Client: A phenylalanine sits in a loop of my target, thioredoxin, offering its aromatic ring to a nanobody. Here are the sequences.

Target: MMVNEIKNSQQFEQQVLNSANPVFVDFWAECCGPCRSVSPVVEELSTEYDGKVDFVKINVDENGELAQKYSVFSIPTITIFKNGEVVSQKVGASTKESFKTMIDSALS

Starting nanobody: QVQLVESGGGLVQVGGSLRLSCVVSGSVSDLERIGWYRQAPGKRREMVADIAEGDRTYYAGSVKGRFTISRDNAKKTSYLQMNNVKPEDTGVYYCRLLWEGIYWGQGTQVTVSS

Predicted complex (target, then binder):
Amino acid sequence: MMVNEIKNSQQFEQQVLNSANPVFVDFWAECCGPCRSVSPVVEELSTEYDGKVDFVKINVDENGELAQKYSVFSIPTITIFKNGEVVSQKVGASTKESFKTMIDSALS
Amino acid sequence: QVQLVESGGGLVQVGGSLRLSCVVSGSVSDLERIGWYRQAPGKRREMVADIAEGDRTYYAGSVKGRFTISRDNAKKTSYLQMNNVKPEDTGVYYCRLLWEGIYWGQGTQVTVSS
């Protein structure tokens, strides 16, 4: 519920590139087993950082050119944007603690 | 402290060639995820070429067949060979390393003139 799905480049520009908050972006796909372990963690984080960080997800099968623009060649990949720029990127599934470290660095 | 330093930029005629270099210094064990981005005037910085896991290479559609990325892990250096350059290749080229975080170089200007 706190994680919005980005479905096209216009939404990406509006919700990610032009956001006043840092944006945590979950690049995922339907047939990605490890993505399933990441989703619940991202939902928990979206609640914990509500008002400080925006959370979105992007299906790479539907947004392949967008993913390629930001060096997303495998999933899951977590990317944090701040002021329209990539400030952090993590490839592969990881722990809640690892993601919190990424987020806290972006807020500092 | 990890630092990335680009070199090799400058003026180049349409159809010409340039070779950019990115030297990585600091406590870095490998260049597994290293790549090149560019920022054209009035646009956001975007991927041009990247080396990913398993030494797979990726290229933006606009440069495929003209640019070649490579790396030398022993020298901690990545290269971008730019051939048959076009006016739309003008921009600031940045080296990017993904290694316990994202590291960017300061950028090197490439200007393609007719």
């Amino acid at each position: 519920m706190m994680v919005n799905e980005i479905k096209n480049s216009q939404q990406f520009e509006q919700q990610v590139l032009n956001s006043a908050n840092p944006v945590f972006v979950d690049f995922w796909a339907e047939c990605c087993g490890p993505c399933r372990s990441v989703s619940p963690v991202v939902e928990e984080l979206s609640t914990e950082y509500d008002g400080k960080v925006d959370f979105v997800k992007i299906n790479v099968d539907e947004n392949g050119e967008l993913a390629q623009k930001y060096s997303v060649f495998s999933i899951p990949t977590i990317t944090i944007f701040k002021n329209g720029e990539v400030v952090s990127q993590k490839v592969g599934a990881s722990t809640k603690e690892s993601f919190k470290t990424m987020i806290d660095s972006a807020l500092s | 402290q990890v630092q990335l330093v680009e070199s090799g930029g400058g003026l180049v005629q349409v159809g010409g060639s340039l070779r950019l270099s990115c030297v990585v210094s600091g406590s870095v064990s490998d260049l597994e995820r290293i790549g090149w981005y560019r920022q054209a005037p009035g646009k956001r910085r975007e991927m041009v070429a990247d080396i990913a896991e398993g030494d797979r290479t990726y290229y933006a559609g606009s440069v495929k067949g003209r640019f070649t990325i490579s790396r030398d892990n022993a020298k901690k250096t990545s290269y971008l060979q730019m051939n048959n350059v076009k006016p739309e290749d003008t921009g600031v080229y940045y080296c990017r390393l993904l290694w316990e975080g994202i590291y960017w170089g300061q950028g090197t200007q490439v200007t393609v003139s007719s």

How do they meet?

Consultant: Every structure and outcome here is a computer prediction, with nothing measured in a lab. Numbering runs sequentially along each chain, without an antibody scheme.

That ring is target F73, and binder R33, M47, D50 and Y58 pack against it. Nearby, target S71 hydrogen bonds with binder R33, Y37 and D50. The binder's framework meets the target's helical Q68 and K69, while its CDR3 loop reaches strand residues S88 and Q89. Each trial is compared with the reference, the best design so far.

Client: The first trial is Y58R, in the binder's CDR2. What happens?

Consultant: The calculation strongly disfavors it. Y58 lies against target F73, and with arginine there the model finds no reliable docking arrangement. A flexible, charged side chain is probably a poor substitute for a ring beside that nonpolar surface.

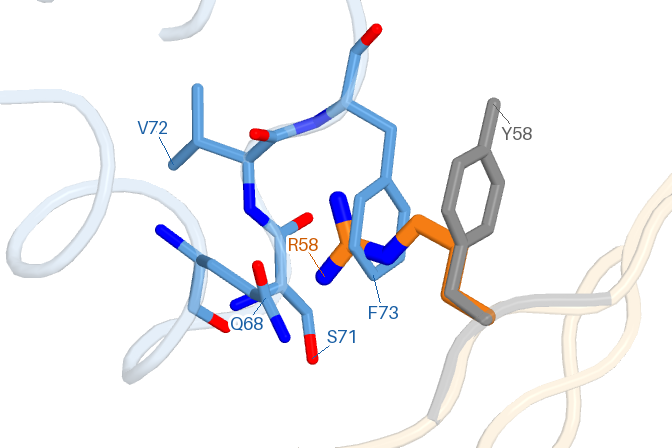
Y58R near target Q68, S71 and F73, with the old side chain gray, the new one orange and target residues blue. In every panel, a dashed line is a polar contact in that particular model; some don't hold up in repeat predictions, and the text doesn't count them.

Client: What about R33Q in CDR1 together with W99A in CDR3?

Consultant: The modelled interface improves, and this becomes the reference. Glutamine does what arginine did, hydrogen bonding to the backbone of target S71 and packing on F73, but without the charge. Neither tryptophan nor alanine at 99 makes lasting contact. Binder R45 loses its salt bridge to target E85, and binder E46 loses its packing and salt bridge with target K69. These contacts don't explain the gain, and neither substitution can be credited alone.

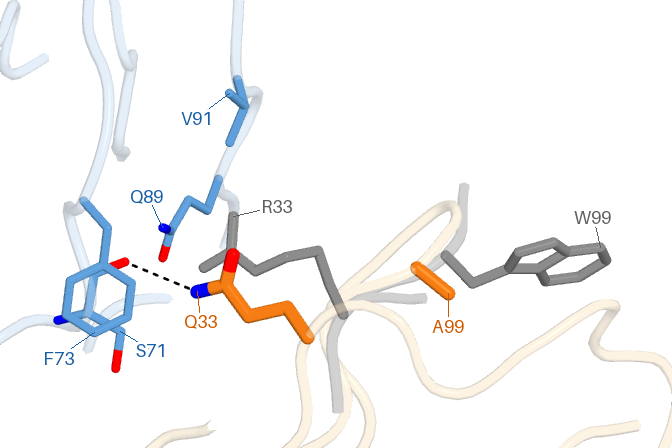
R33Q and W99A with target S71, F73, Q89 and V91.

Client: And A52V, in CDR2?

Consultant: Predicted binding is stronger, so V52 is carried forward. In the reference, A52 already touches target F73. Valine keeps that contact, and its extra methyl groups plausibly cover the ring more fully.

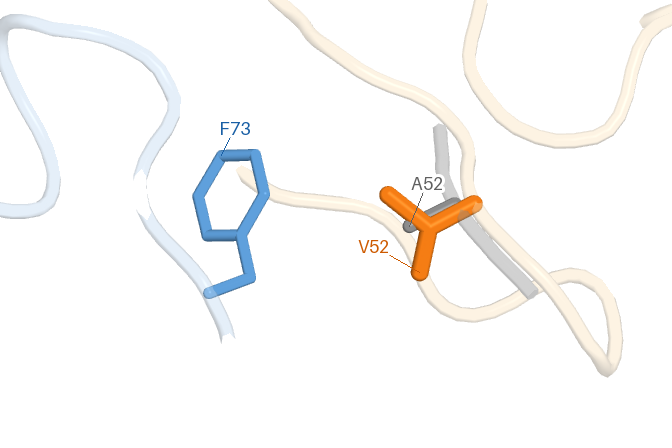
A52V beside target F73.

Client: How does D50N in CDR2 fare with I102V in CDR3?

Consultant: The pair is predicted to destabilize the complex greatly. D50 hydrogen bonds to target S71 and packs on F73, while I102 rests on target V86, S88 and Q89. The variant has no dependable pose. Both substitutions look mild, one removing a charge and the other a carbon, but either could be responsible.

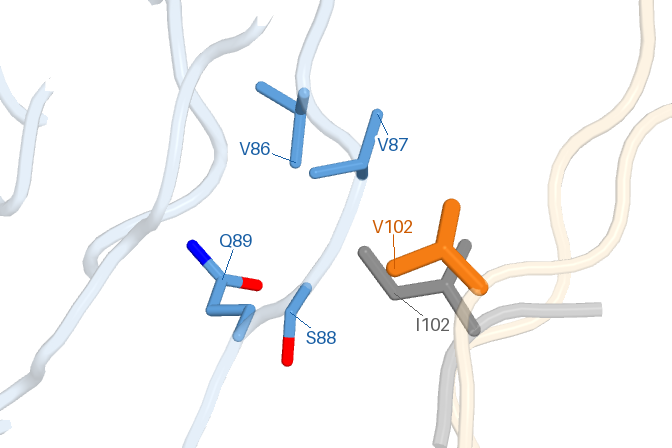
I102V with target V86, V87, S88 and Q89.

Client: Suppose we combine Y58I with R96H, in CDR3.

Consultant: That design is far less likely to bind, by the model. It gives up the ring against target F73 and the arginine that hydrogen bonds to target Q89. With no trustworthy placement for the variant, I can't divide the blame.

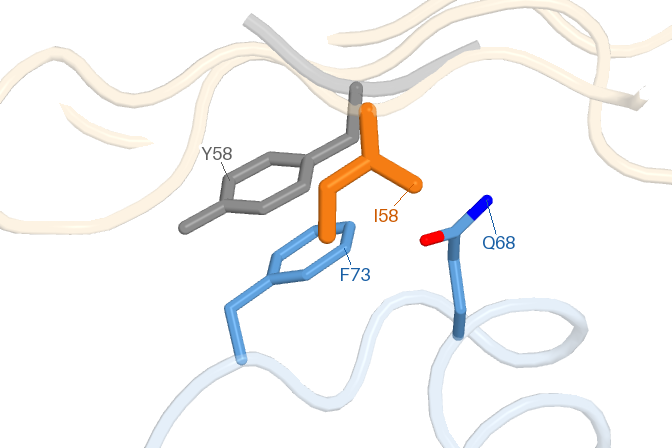
Y58I near target Q68 and F73.

Client: What do D50P and Y59N, both in CDR2, do?

Consultant: The modelled interface deteriorates sharply, leaving no convincing pose. Proline cannot supply D50's side-chain hydrogen bond to target S71, and it constrains the backbone. Y59 bonds to target Q68 through its own backbone, which asparagine could do in principle, though the ring may help position it.

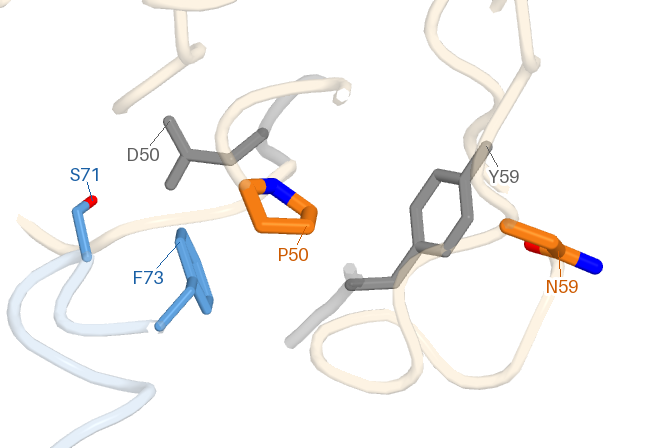
D50P and Y59N with target S71 and F73.

Client: And Y59R with L98E, in CDR3?

Consultant: Predicted binding is much weaker, and the model cannot place the binder with confidence. New charges replace both the tyrosine bonded to target Q68 and the leucine packed on target Q89. A carboxylate could be costly to bury where leucine sat, but this trial doesn't separate the substitutions.

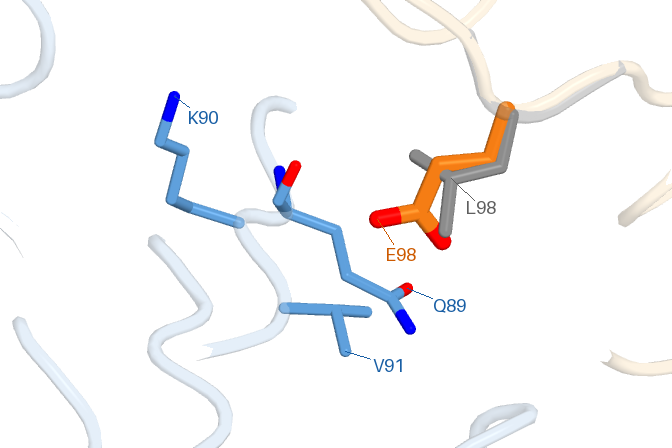
L98E near target Q89, K90 and V91.

Client: What comes of Y58F plus R96S?

Consultant: They are heavily disfavored by the calculation, and no clear pose emerges. Phenylalanine retains a ring that could meet target F73, whereas serine is probably too short to reproduce R96's hydrogen bond to target Q89. That makes R96S the likelier cause, on chemical grounds.

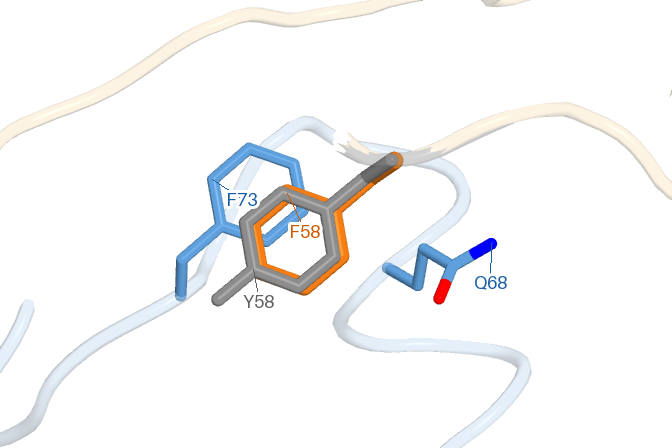
Y58F near target Q68 and F73.

Client: How about L31I in CDR1 and E53R in CDR2?

Consultant: Together they are predicted to stabilize the complex, and both enter the reference. Neither position touches the target consistently, before or after, and binder I102 loses its packing on target Q89. The contacts offer no explanation. An effect on loop shape or overall charge is possible, but speculative.

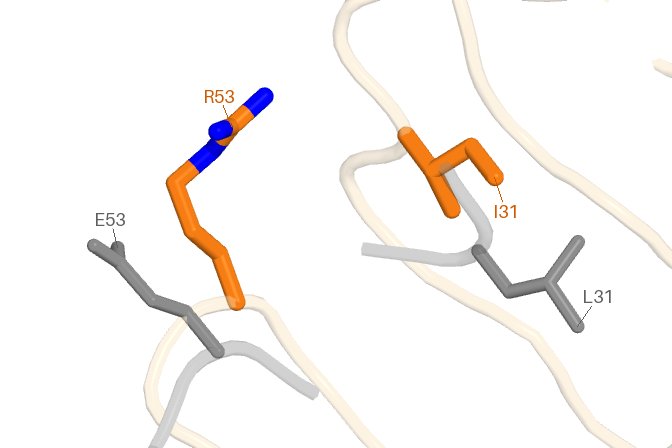
L31I and E53R, with no target residue close enough to be drawn.

Client: What does R96H do on its own?

Consultant: It makes the design much less likely to bind, by the model. The reference has R96 hydrogen bonded to target Q89, while the histidine variant finds no secure pose. Histidine is shorter and mostly neutral, so reach or charge seems to matter here. This substitution could also account for the earlier result with Y58I.

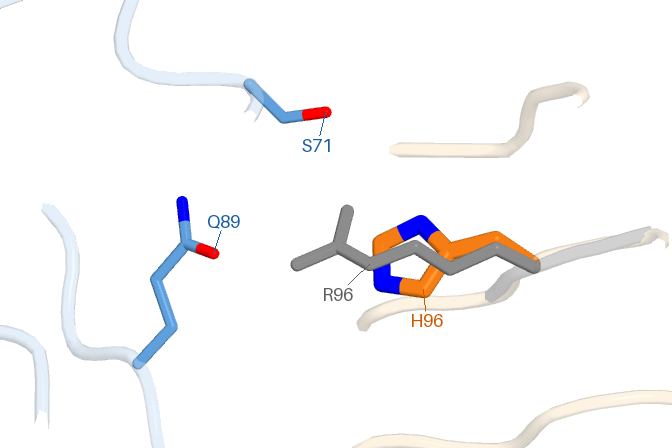
R96H near target S71 and Q89.

Client: And D50S combined with Y59V?

Consultant: The complex is predicted to be greatly destabilized. S50 still packs on target F73 but lacks the hydrogen bond to S71. V59 only grazes target Q68, where tyrosine made a backbone hydrogen bond, and binder I102 comes away from target V86. Losing those polar anchors plausibly explains the result, though their shares are unknown.

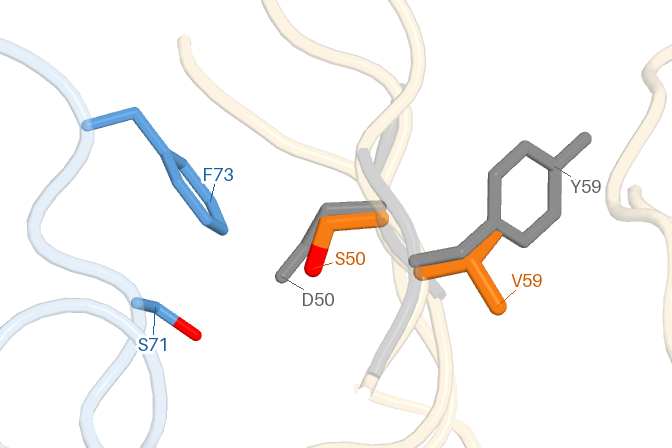
D50S and Y59V with target S71 and F73.

Client: What if both tyrosines become phenylalanine, Y58F and Y59F?

Consultant: Predicted binding is essentially unchanged, and the reference stays. F58 packs on target F73 as tyrosine did, and F59 keeps the backbone hydrogen bond to target Q68. The hydroxyl groups appear dispensable.

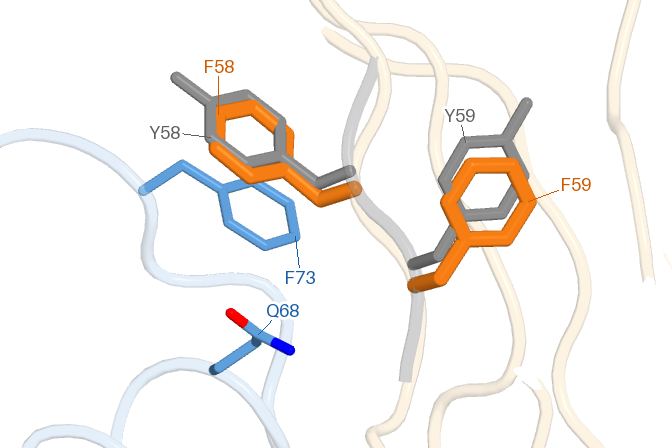
Y58F and Y59F with target Q68 and F73.

Client: And Y58I with Y59M at the same positions?

Consultant: There is a large deterioration in the modelled interface. I58 still packs on target F73 and now touches Q68 too. M59, however, hardly reaches Q68 and loses the backbone hydrogen bond, while binder I102 leaves target V86. Compared with the phenylalanine pair, this suggests that greasy side chains aren't enough and at least one ring is needed.

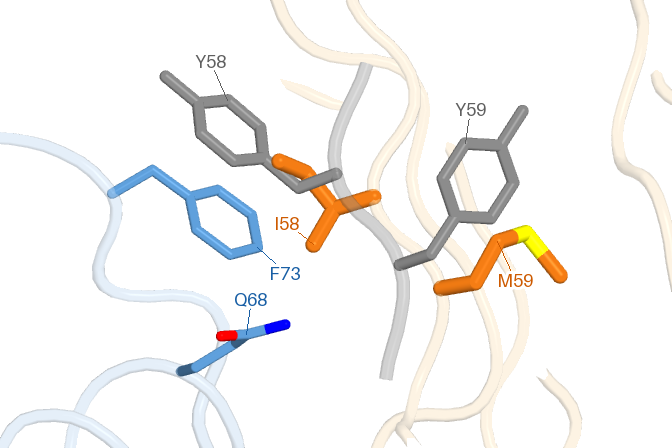
Y58I and Y59M with target Q68 and F73.

Client: Where does G54D in CDR2, with L98Q, lead?

Consultant: To much weaker predicted binding. Q98 keeps leucine's packing on target Q89 and adds a hydrogen bond to its backbone. Binder I102 regains target Q89 but loses V86. Position 54 has no lasting target contact as either residue. The contacts don't readily explain so large a drop. Replacing glycine may strain CDR2, or burying glutamine may cost more than its new bond returns.

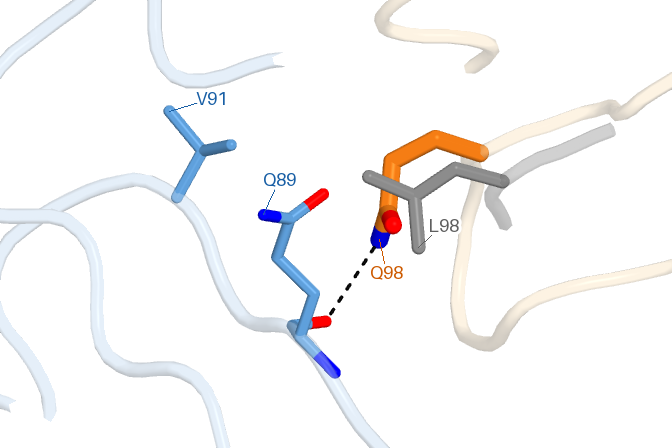
L98Q with target Q89 and V91.

Client: What is the verdict on Y58R with L98W?

Consultant: The calculation disfavors it by a wide margin. The reference packs Y58 on target F73 and L98 on target Q89, but the variant has no credible pose. Y58R alone was already very damaging in the starting design, so we learn little about the tryptophan.

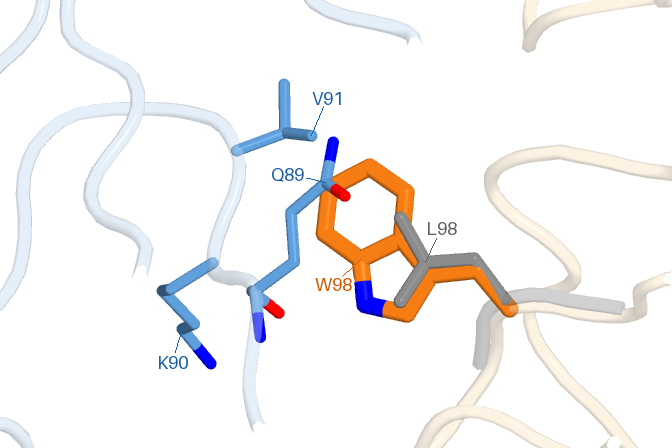
L98W near target Q89, K90 and V91.

Client: And Y58F by itself?

Consultant: The design is about as likely to bind as before, by the model, and Y58 is kept. Either ring packs on target F73. This supports the inference that R96S caused the drop when paired with Y58F.

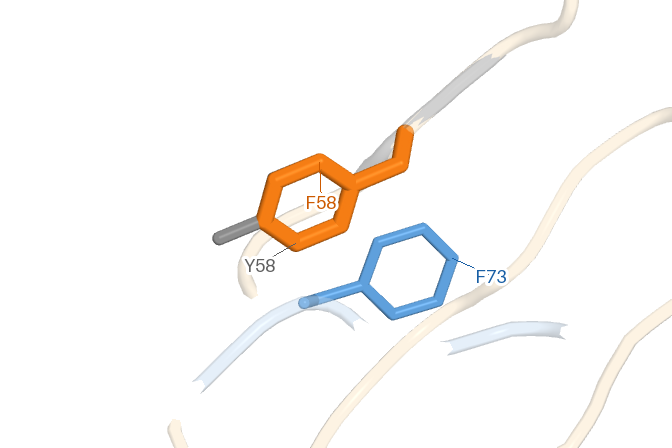
Y58F beside target F73.

Client: How do L98W and I102M behave together in CDR3?

Consultant: They are predicted to destabilize the complex severely. L98 lies on target Q89 and I102 on target V86 and S88, and after the substitutions the model settles on no firm pose. Tryptophan may crowd the strand, or flexible methionine may fit less well than branched isoleucine.

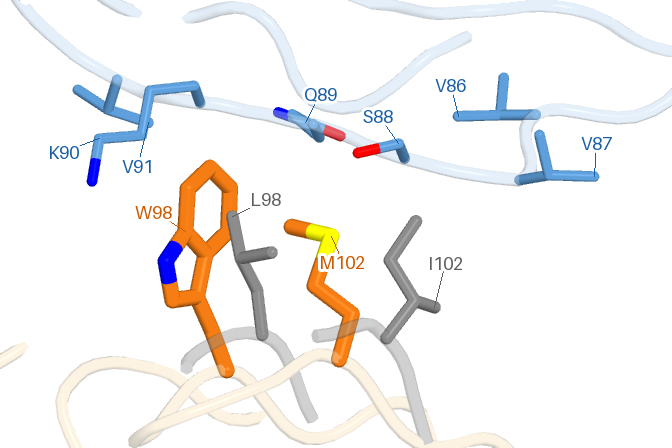
L98W and I102M near the target strand from V86 to V91.

Client: What about Q33S, in CDR1?

Consultant: The modelled interface deteriorates greatly. Q33 hydrogen bonds to the backbone of target S71 and packs on F73, whereas serine maintains neither contact. Arginine and glutamine both reach these partners, so length is the likely requirement.

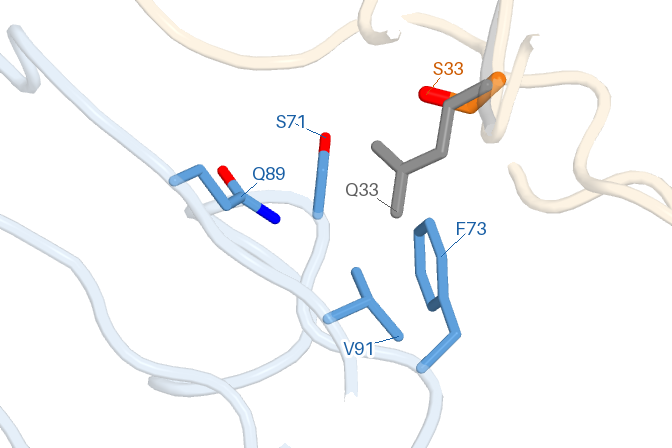
Q33S with target S71, F73, Q89 and V91.

Client: Which design comes out best overall?

Consultant: The one carrying L31I, R33Q, A52V, E53R and W99A. Its predicted binding is much stronger than the starting design's, and its modelled interface is confident. In that model, binder E46 again forms its salt bridge with target K69, and binder R44 packs on target L17 and hydrogen bonds to the backbone of G84.

Final nanobody: QVQLVESGGGLVQVGGSLRLSCVVSGSVSDIEQIGWYRQAPGKRREMVADIVRGDRTYYAGSVKGRFTISRDNAKKTSYLQMNNVKPEDTGVYYCRLLAEGIYWGQGTQVTVSS

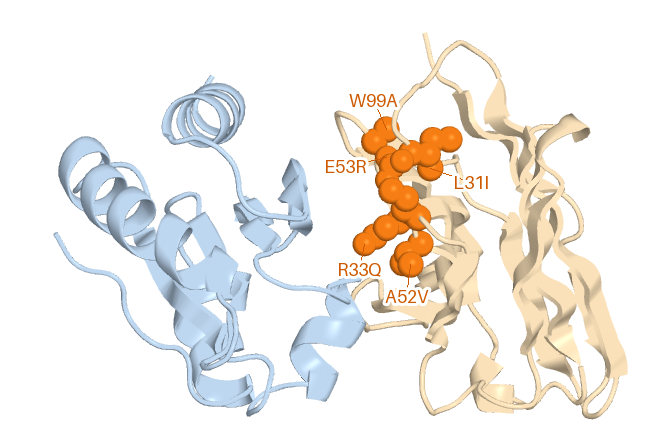
The whole final complex, with the target pale blue, the binder pale orange and side chains that differ from the start as orange spheres.

Client: So what does this target want from a binder?

Consultant: The predictions favor close packing around target F73, with an aromatic ring at binder 58 and valine over alanine at 52. They favor a long polar side chain such as glutamine at 33 to reach target S71, and arginine at 96 to meet target Q89. Tyrosine or phenylalanine at 59 preserves the backbone bond to target Q68.

D50, L98 and I102 look worth keeping, although each was only changed alongside another position. Framework Y37, R44, E46 and M47 also contact the target, but were never varied.

The clearest things to avoid, by the model, are arginine at 58, serine at 33, histidine or serine at 96, and removing the rings at both 58 and 59.